The target is a bacterial protein containing a DUF4258 domain.

Target sequence: MEIFGKIKPLKWTSHAKMKMNFYRLSEGRVRRVLHSPRRIEEGIAEDTIAMMQPVSMTKTTKGAEDWNQEIWVMIVETPSERRVISAWRYPGKTKVGEPLPAEILQEMRTISH

The binder is a 64-residue minibinder with three helices.

Starting sequence: SRVTNLIVELKLMVKRMRRRGVSLFDILEAILEMIASRNGGSFSDEDLDYIMDTAFDAAARLFR

Here is the predicted structure of the unmutated complex.
Amino acid sequence: MEIFGKIKPLKWTSHAKMKMNFYRLSEGRVRRVLHSPRRIEEGIAEDTIAMMQPVSMTKTTKGAEDWNQEIWVMIVETPSERRVISAWRYPGKTKVGEPLPAEILQEMRTISH
Amino acid sequence: SRVTNLIVELKLMVKRMRRRGVSLFDILEAILEMIASRNGGSFSDEDLDYIMDTAFDAAARLFR
């Protein structure tokens, strides 16, 4: 949300930078996920949001969307700032309406501490 | 290009490891190690992102 035409500053934790280096996720890539997320989930900790964008999405011959990798970004969202607290690659495809895989929940839970 | 050459090497490594019965997670770790060993500081962050995108995707597809 913009207030008086200003855009909230995007901040980065040292944990997020460590995860980005490990998974080879550039700042530009993380910004693209935050700008156009395909999926948004409430995080475990208060004020946390997890956002996802698929990698190399294609369409099948029947028009269904297909991918085998997702990029997930976790942020803390407050009225004054957005702060990236983690980011990772998931080598699969999650389905909306189904519980998140344990690997993703583990990522979300570790950050809350 | 150096990016394309590394991607070809990674895809070949991934296929070889899959044929040997190596787990997805061990293959992903090997991708990370090869990228780190070949980087030498010369690839941009955007190039590394793209290389990782492509290699991870290739590995994930073999296990679907």
């Amino acid at each position: 949300m913009e207030i008086f035409g200003k855009i909230k500053p995007l901040k980065w934790t040292s944990h997020a930078k460590m995860k980005m280096n490990f998974y080879r996720l550039s700042e530009g890539r993380v910004r693209r996920v935050l700008h156009s997320p395909r999926r948004i989930e409430e995080g475990i900790a208060e004020d946390t949001i997890a956002m996802m964008q698929p990698v190399s999405m294609t369409k099948t011959t029947k028009g269904a969307e297909d991918w085998n990798q997702e990029i997930w970004v976790m942020i803390v969202e407050t009225p004054s700032e957005r702060r990236v607290i983690s980011a990772w690659r998931y080598p699969g495809k999650t389905k909306v309406g189904e519980p998140l895989p344990a690997e993703i929940l583990q990522e979300m839970r570790t950050i809350s501490h | 290009s150096r990016v394309t050459n590394l991607i070809v090497e990674l895809k070949l490594m991934v296929k070889r490891m899959r044929r040997r019965g190596v787990s997805l997670f061990d293959i992903l770790e090997a991708i990370l190690e090869m990228i780190a060993s070949r980087n030498g500081g010369s690839f941009s962050d955007e190039d590394l992102d793209y290389i990782m995108d492509t290699a991870f995707d290739a590995a994930a597809r073999l296990f679907r």

The site spans helices, strands and loops of the target. It offers the rings of Phe22, Tyr23 and Pro91, the positive charges of Arg24, Arg29 and Arg89, and the polar side chains of Ser26, Asp66, Asn68 and Gln69. The starting binder meets this surface mainly with its third helix, assisted by its second.

All structures and outcomes described here come from computational prediction, not from measurement. Each candidate carries one or more swaps and is compared with the parent, meaning the best design up to that point.

## Candidate 1: A60Y

With A60Y, predicted affinity for the target worsens. Ala60, in the binder's third helix, rests against the target's Pro91. Tyrosine keeps that contact and reaches the target's Gln69, but elsewhere the binder's Leu24 and Leu48 lose their packing, and its Asp49 loses a hydrogen bond to the backbone of the target's Ser26. In this parent, the larger ring seems to fit only at the expense of other contacts, and the swap is dropped.

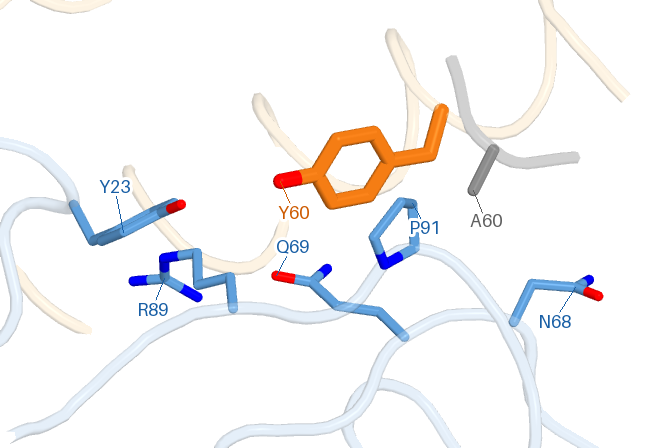
A60Y near the target's Gln69 and Pro91, with the old side chain in gray, the new one in orange and target residues in blue. Here and below, any dashes link polar atoms that lie close in one sampled model; the text goes by what most predictions agree on, which may be fewer bonds.

## Candidate 2: F56E

What F56E produces is much weaker predicted binding. The binder's Phe56, in the third helix, lies against the target's Gln69 and Arg89, whereas the glutamate variant cannot be placed reliably. An acid might seem a natural partner for arginine, but the likely lesson is that this position needs nonpolar surface and tolerates a charge poorly. Phe56 stays.

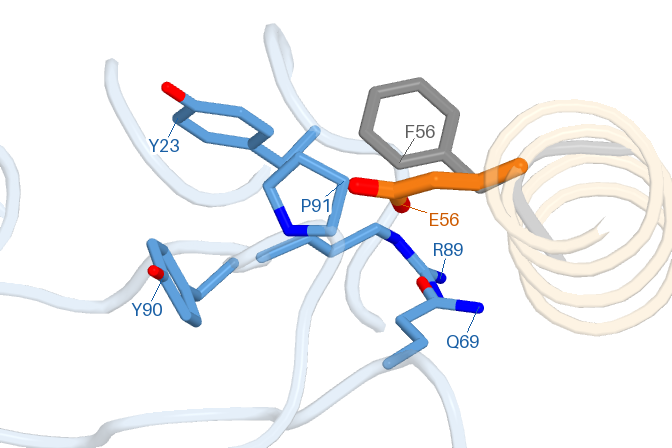
F56E laid onto the parent's pose, beside the target's Tyr23, Gln69, Arg89 and Pro91.

## Candidate 3: F25W

Applied to the parent, F25W is predicted to favor binding. Phe25, in the binder's second helix, has no consistent contact with the target, while tryptophan just reaches the target's Tyr23 and Glu103. The larger indole may begin to fill space at the edge of the interface, although such faint contacts explain the gain only in part. This candidate becomes the parent.

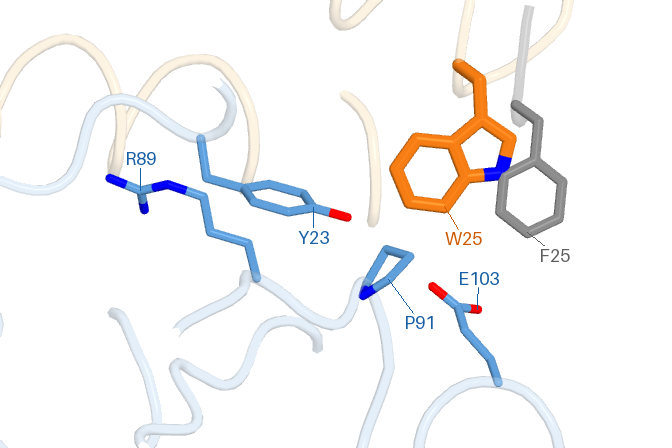
F25W with the target's Tyr23, Arg89, Pro91 and Glu103.

## Candidate 4: D49E

The swap is D49E, and predicted affinity improves. The binder's Asp49, in the third helix, hydrogen-bonds to the side chain and backbone of the target's Ser26 and leans on its Arg29. Glutamate preserves all of this and adds a salt bridge to that arginine, presumably because the extra methylene brings the carboxylate within reach. Nearby packing also shifts, with the binder's Leu28 moving from the target's Phe22 to its Pro91. Glu49 is carried forward.

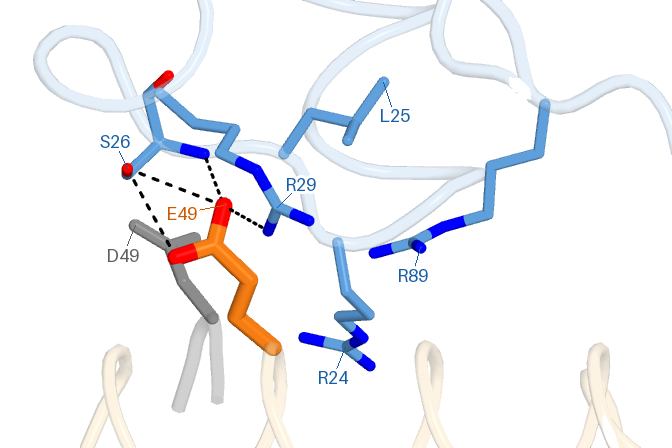
D49E beside the target's Arg24, Ser26 and Arg29.

## Candidate 5: L32A/G40A/E49D/D53N

L32A/G40A/E49D/D53N yields far weaker modelled binding, and no dependable complex emerges. In the parent, the binder's Leu32 covers the target's Phe22, and its loop residue Gly40 makes no lasting contact. The binder's Glu49 and Asp53 both pair with the target's Arg29, and Asp53 also with its Arg89. Shortening one acid and neutralizing the other plausibly undermines this charged network, though the four swaps cannot be separated here. None is kept.

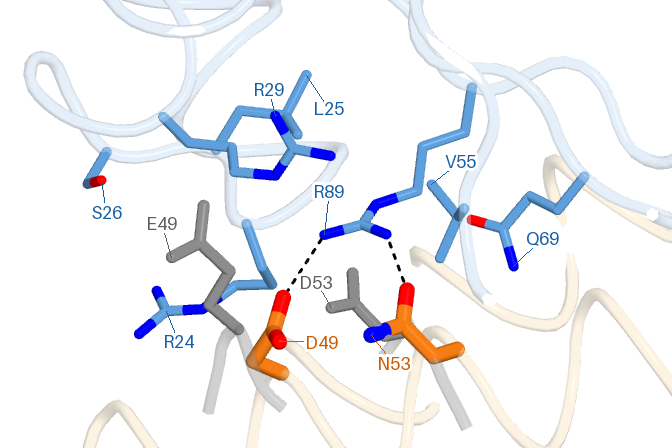
E49D and D53N among the target's Ser26, Arg29, Gln69 and Arg89.

## Candidate 6: D57S

Introduced into the parent, D57S strongly disfavors binding in the prediction. The binder's Asp57, in the third helix, hydrogen-bonds to the target's Asn68, and the serine variant has no trustworthy placement. Serine may be too short to keep that bond, but this alone hardly accounts for so large an effect. The parent stands.

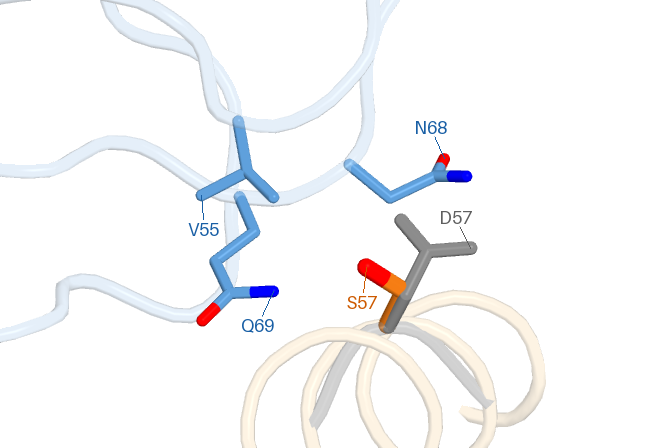
D57S laid onto the parent's pose, near the target's Val55, Asn68 and Gln69.

## Candidate 7: V8D/L32Q/F56V

With V8D/L32Q/F56V, computed affinity rises. The binder's position 8, in the first helix, has no regular target contact before or after, and Gln32 lies on the target's Phe22 as leucine did. The clearest change is at position 56, where valine keeps the target's Gln69 but exchanges its Tyr23 and Arg89 for Pro91. An aromatic ring thus appears dispensable there, although the gain cannot be assigned to one swap. All three pass into the new parent.

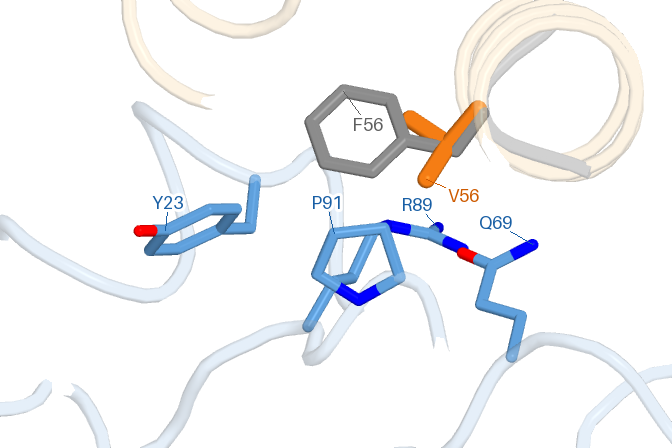
F56V with the target's Tyr23, Gln69, Arg89 and Pro91.

## Candidate 8: R64K

What R64K produces is essentially unaltered predicted binding. Arg64, the binder's last residue, forms a salt bridge with the target's Asp66 and both touches and hydrogen-bonds to its Asn68. Lysine retains only the packing on that asparagine. Polar bonds at a chain end, probably mobile and well solvated, seem to be worth little, and the parent is unchanged.

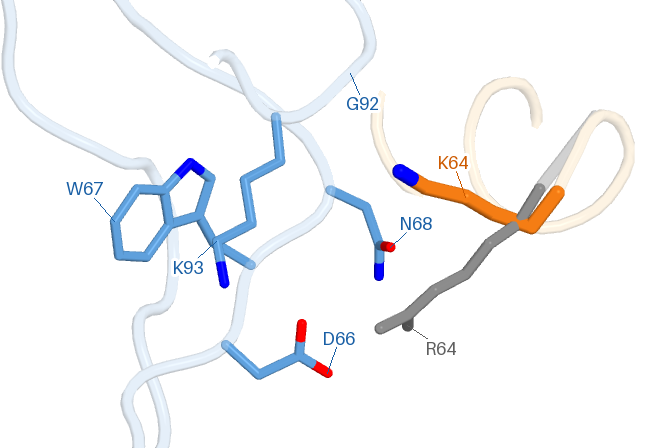
R64K near the target's Asp66, Trp67 and Asn68.

## Candidate 9: R18K/E29Q/Q32A/I35V

Applied to the parent, R18K/E29Q/Q32A/I35V is expected to favor binding. In the binder's second helix, Glu29 only grazes the target's Phe22, whereas Gln29, whose amide can both donate and accept, hydrogen-bonds to the target's Tyr23. The binder's Ala32 still meets the target's Phe22, position 35 still skims its Arg24, and position 18 stays out of contact.

Elsewhere, the binder's Leu28 gains the target's Tyr23 and Arg89, and Trp25 trades a hydrogen bond to the target's Glu103 for packing on its Glu107. The second helix may be settling more closely as a joint effect of the swaps. All four are carried forward.

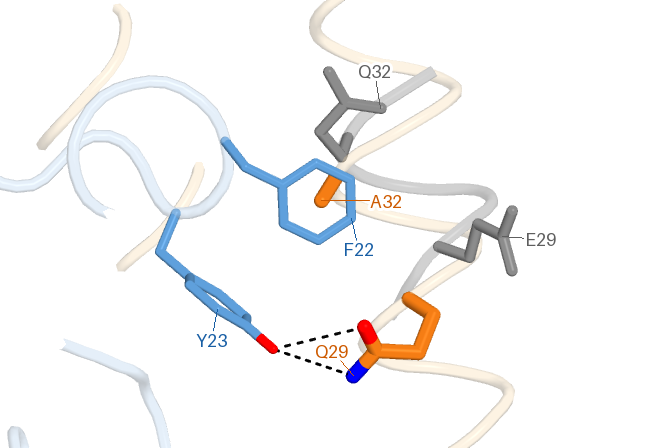
E29Q and Q32A beside the target's Phe22 and Tyr23.

## Candidate 10: L28I

The swap is L28I, and predicted affinity is maintained. The binder's Leu28 reaches from the second helix to the target's Tyr23, Arg89 and Pro91. Isoleucine, which branches nearer the backbone, touches only the proline. The lost contacts apparently contribute little, but with no gain the parent keeps leucine.

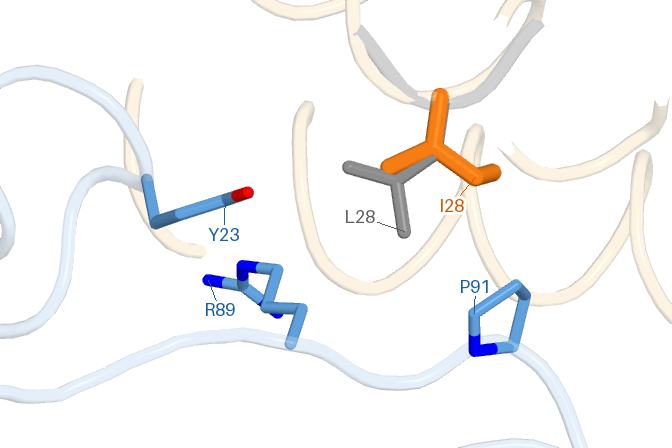
L28I with the target's Tyr23, Arg89 and Pro91.

## Candidate 11: R2K/L28S/D57S

R2K/L28S/D57S leaves modelled binding much as it was. The binder's position 2 lies off the interface, and Ser28, like isoleucine before it, retains only the target's Pro91. The binder's Asp57 now merely brushes the target's Asn68 and Gln69, and serine hydrogen-bonds to the latter. D57S was very costly in candidate 6, so its effect seems to depend on the surrounding sequence, perhaps because this parent no longer relies on the aspartate's hydrogen bond. The swaps are not adopted.

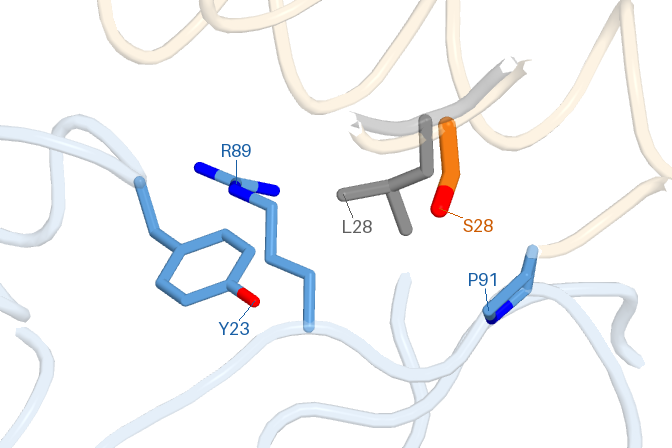
L28S facing the target's Tyr23, Arg89 and Pro91.

## Candidate 12: Q29M/L48F/D53Y

In this parent, Q29M/L48F/D53Y is predicted to disfavor binding severely. The binder's Met29 lies against the target's Phe22 and Tyr23 but gives up the hydrogen bond, and Phe48 meets the target's Arg24 as leucine did. The binder's Tyr53 keeps the contacts with the target's Val55 and Gln69 but loses the salt bridges to its Arg29 and Arg89. The binder's Glu49 loses its own bridge as well. Lost charge pairing is the likeliest cause, though no swap is isolated, and the candidate is discarded.

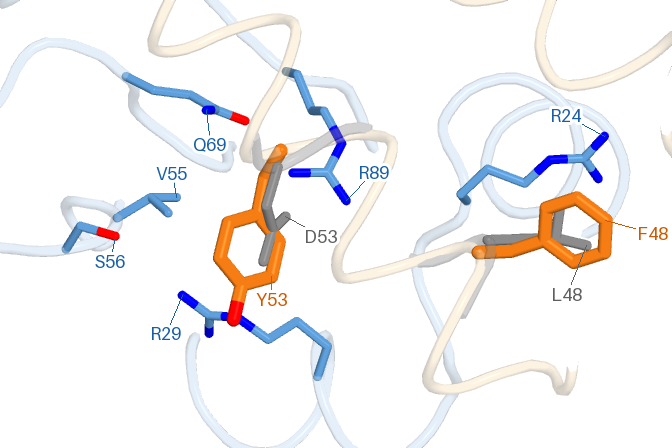
D53Y and L48F among the target's Arg24, Arg29, Val55, Gln69 and Arg89.

## Candidate 13: R64N

With R64N, computed affinity holds steady. Asparagine at the binder's terminus still hydrogen-bonds to the target's Asn68 but, being neutral, forms no salt bridge with its Asp66. This supports the inference that the terminal charge is dispensable. Arg64 remains in the parent.

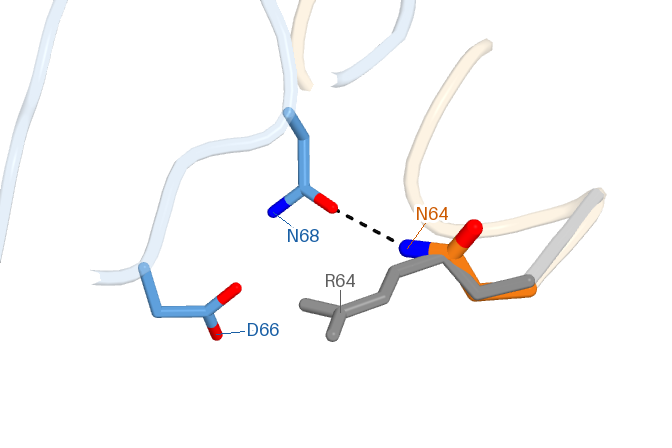
R64N beside the target's Asp66 and Asn68.

## Candidate 14: W25F/Q29E/N39D

What W25F/Q29E/N39D produces is about the same predicted binding. The binder's Trp25 lies across the target's Tyr90, Pro91, Glu103 and Glu107, and phenylalanine reaches all but the last. Glu29 forfeits the hydrogen bond to the target's Tyr23. Further along the binder's second helix, Asp39 turns a glancing contact with the target's Arg24 into a salt bridge. That gain may offset the two reversions, or all three effects may be small. The parent is retained.

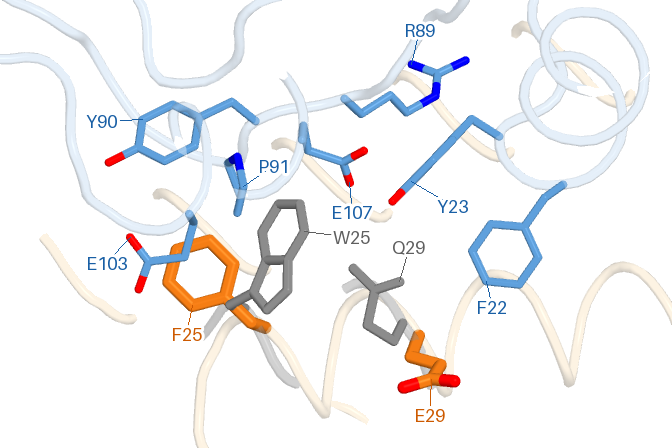
W25F and Q29E with the target's Phe22, Tyr23, Tyr90, Pro91, Glu103 and Glu107.

## Candidate 15: E49D

Applied alone to the parent, E49D disfavors modelled binding. The binder's Asp49 forms salt bridges with the target's Arg29 and Arg89, but gives up glutamate's hydrogen bonds to the target's Ser26 and its packing on Arg24. The binder's Trp25 and Gln29 also lose contacts. Together with candidate 4, this suggests that the longer acid is better able to bond with the serine and pair with an arginine at once. Glu49 stays.

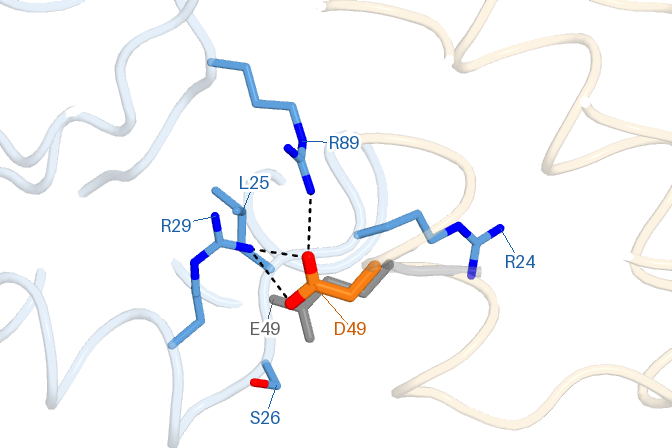
E49D near the target's Arg24, Ser26, Arg29 and Arg89.

## Candidate 16: S37E/D47E/R64K

The swaps are S37E/D47E/R64K, and predicted affinity is maintained. The binder's positions 37 and 47, in the second and third helices, have no persistent target contact in either form. Here Lys64 reproduces arginine's interactions with the target's Asp66 and Asn68. Lysine therefore looks equally acceptable with or without the salt bridge, and nothing is carried forward.

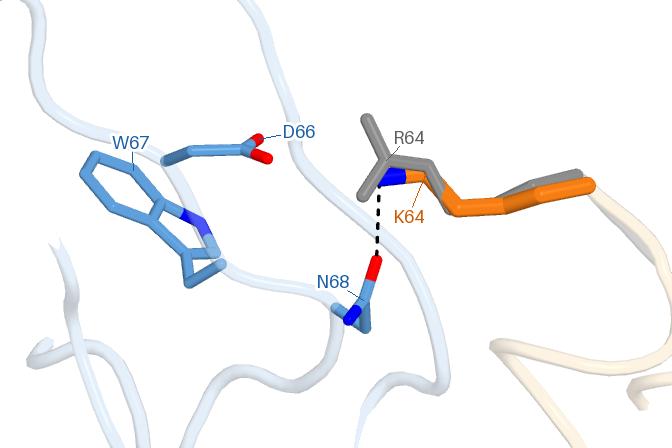
R64K with the target's Asp66, Trp67 and Asn68.

## Candidate 17: M52Y

M52Y gives far weaker computed binding. The binder's Met52, in the third helix, nestles among the target's Tyr23, Arg24 and Arg89. Tyrosine keeps these neighbors and adds a hydrogen bond to the backbone of the target's Phe22. However, the binder's Leu28 parts from the target's Tyr23 and Arg89, and Trp25 from the target's Glu107.

Similar losses were tolerated in candidates 10 and 14, so they are probably symptoms of a poorer fit, with a rigid ring crowding a space that suits flexible methionine. The swap is rejected.

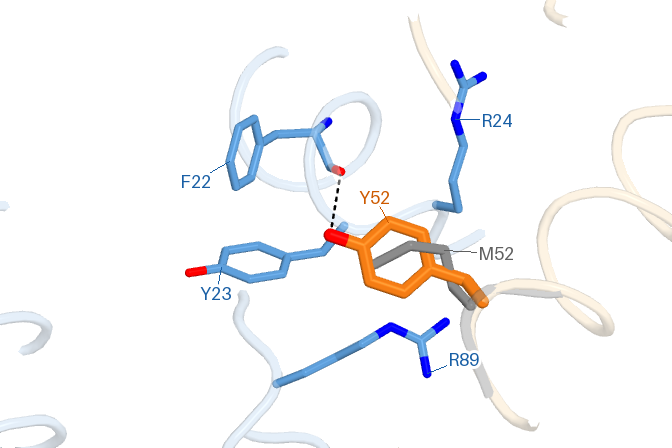
M52Y among the target's Phe22, Tyr23, Arg24 and Arg89.

## Candidate 18: A60Y

Applied to the present parent, A60Y is predicted to be neutral for binding. The binder's Ala60 now touches the target's Asn68 and Pro91, and tyrosine extends to its Gly92. The target's Asn68 gains a hydrogen bond with the binder's Asp57 while losing contact with the binder's Arg61. The losses of candidate 1 do not recur, possibly because the binder's smaller Val56, one turn away, leaves more room. Alanine is kept.

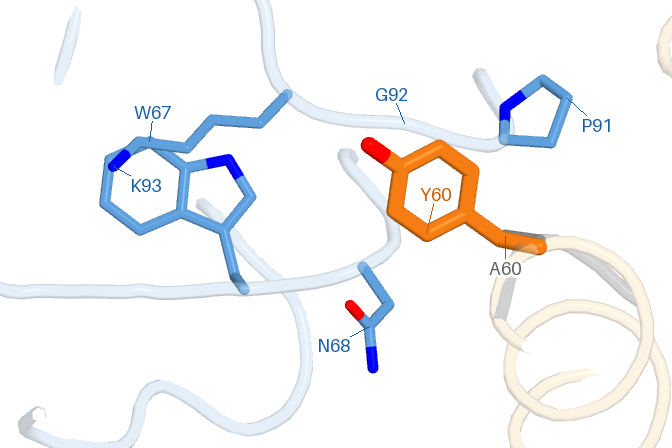
A60Y beside the target's Asn68, Pro91 and Gly92.

## Candidate 19: R64Q

With R64Q, expected affinity is about the same. Glutamine keeps a hydrogen bond to the target's Asn68 and lacks the bridge to its Asp66, much as asparagine did. The binder's terminus again appears indifferent to the choice among these polar residues, and the parent stands.

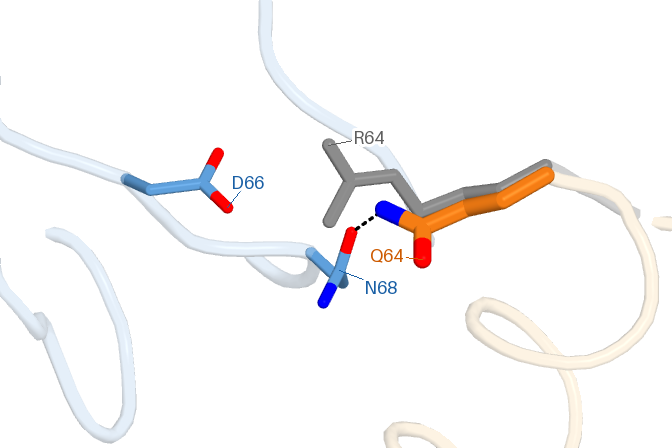
R64Q near the target's Asp66 and Asn68.

## The resulting design and the target's preferences

The best design is candidate 9, which differs from the start by V8D/R18K/F25W/E29Q/L32A/I35V/D49E/F56V. Its predicted binding is far better than that of the starting design, and its interface is modelled with confidence.

Final sequence: SRVTNLIDELKLMVKRMKRRGVSLWDILQAIAEMVASRNGGSFSDEDLEYIMDTAVDAAARLFR

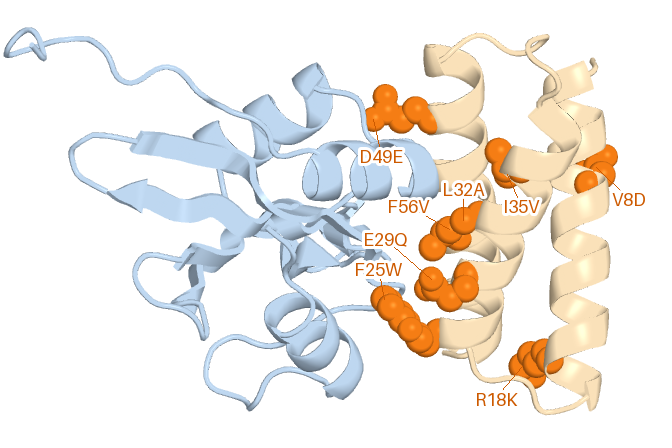
The final complex, with the target in pale blue, the binder in pale orange and the side chains that differ from the start as orange spheres.

The predictions favor a binder whose third helix presents acids to the target's arginines. Glutamate at position 49 is the best-supported choice, bonding to the target's Ser26 while pairing with its Arg29. Aspartate at 53 bridges the target's Arg29 and Arg89, though the evidence for its importance comes only from combined swaps. Beside these acids, the predictions prefer flexible methionine at 52 and a nonpolar residue at 56, where valine suffices, while alanine is enough at 60.

On the binder's second helix, they favor tryptophan at 25, lying over the target's Tyr90 and Pro91. Glutamine at 29 and alanine at 32 suit the target's Tyr23 and Phe22, although they improve the design only as part of a group. The binder's positions 28 and 64 tolerate every replacement tried, despite their visible contacts.

The predictions argue against glutamate at 56, tyrosine at 52, a shorter acid at 49 and, probably, loss of the charge at 53. Serine at 57 and tyrosine at 60 are also best avoided, since each harms predicted binding in one background and brings no evident gain in another.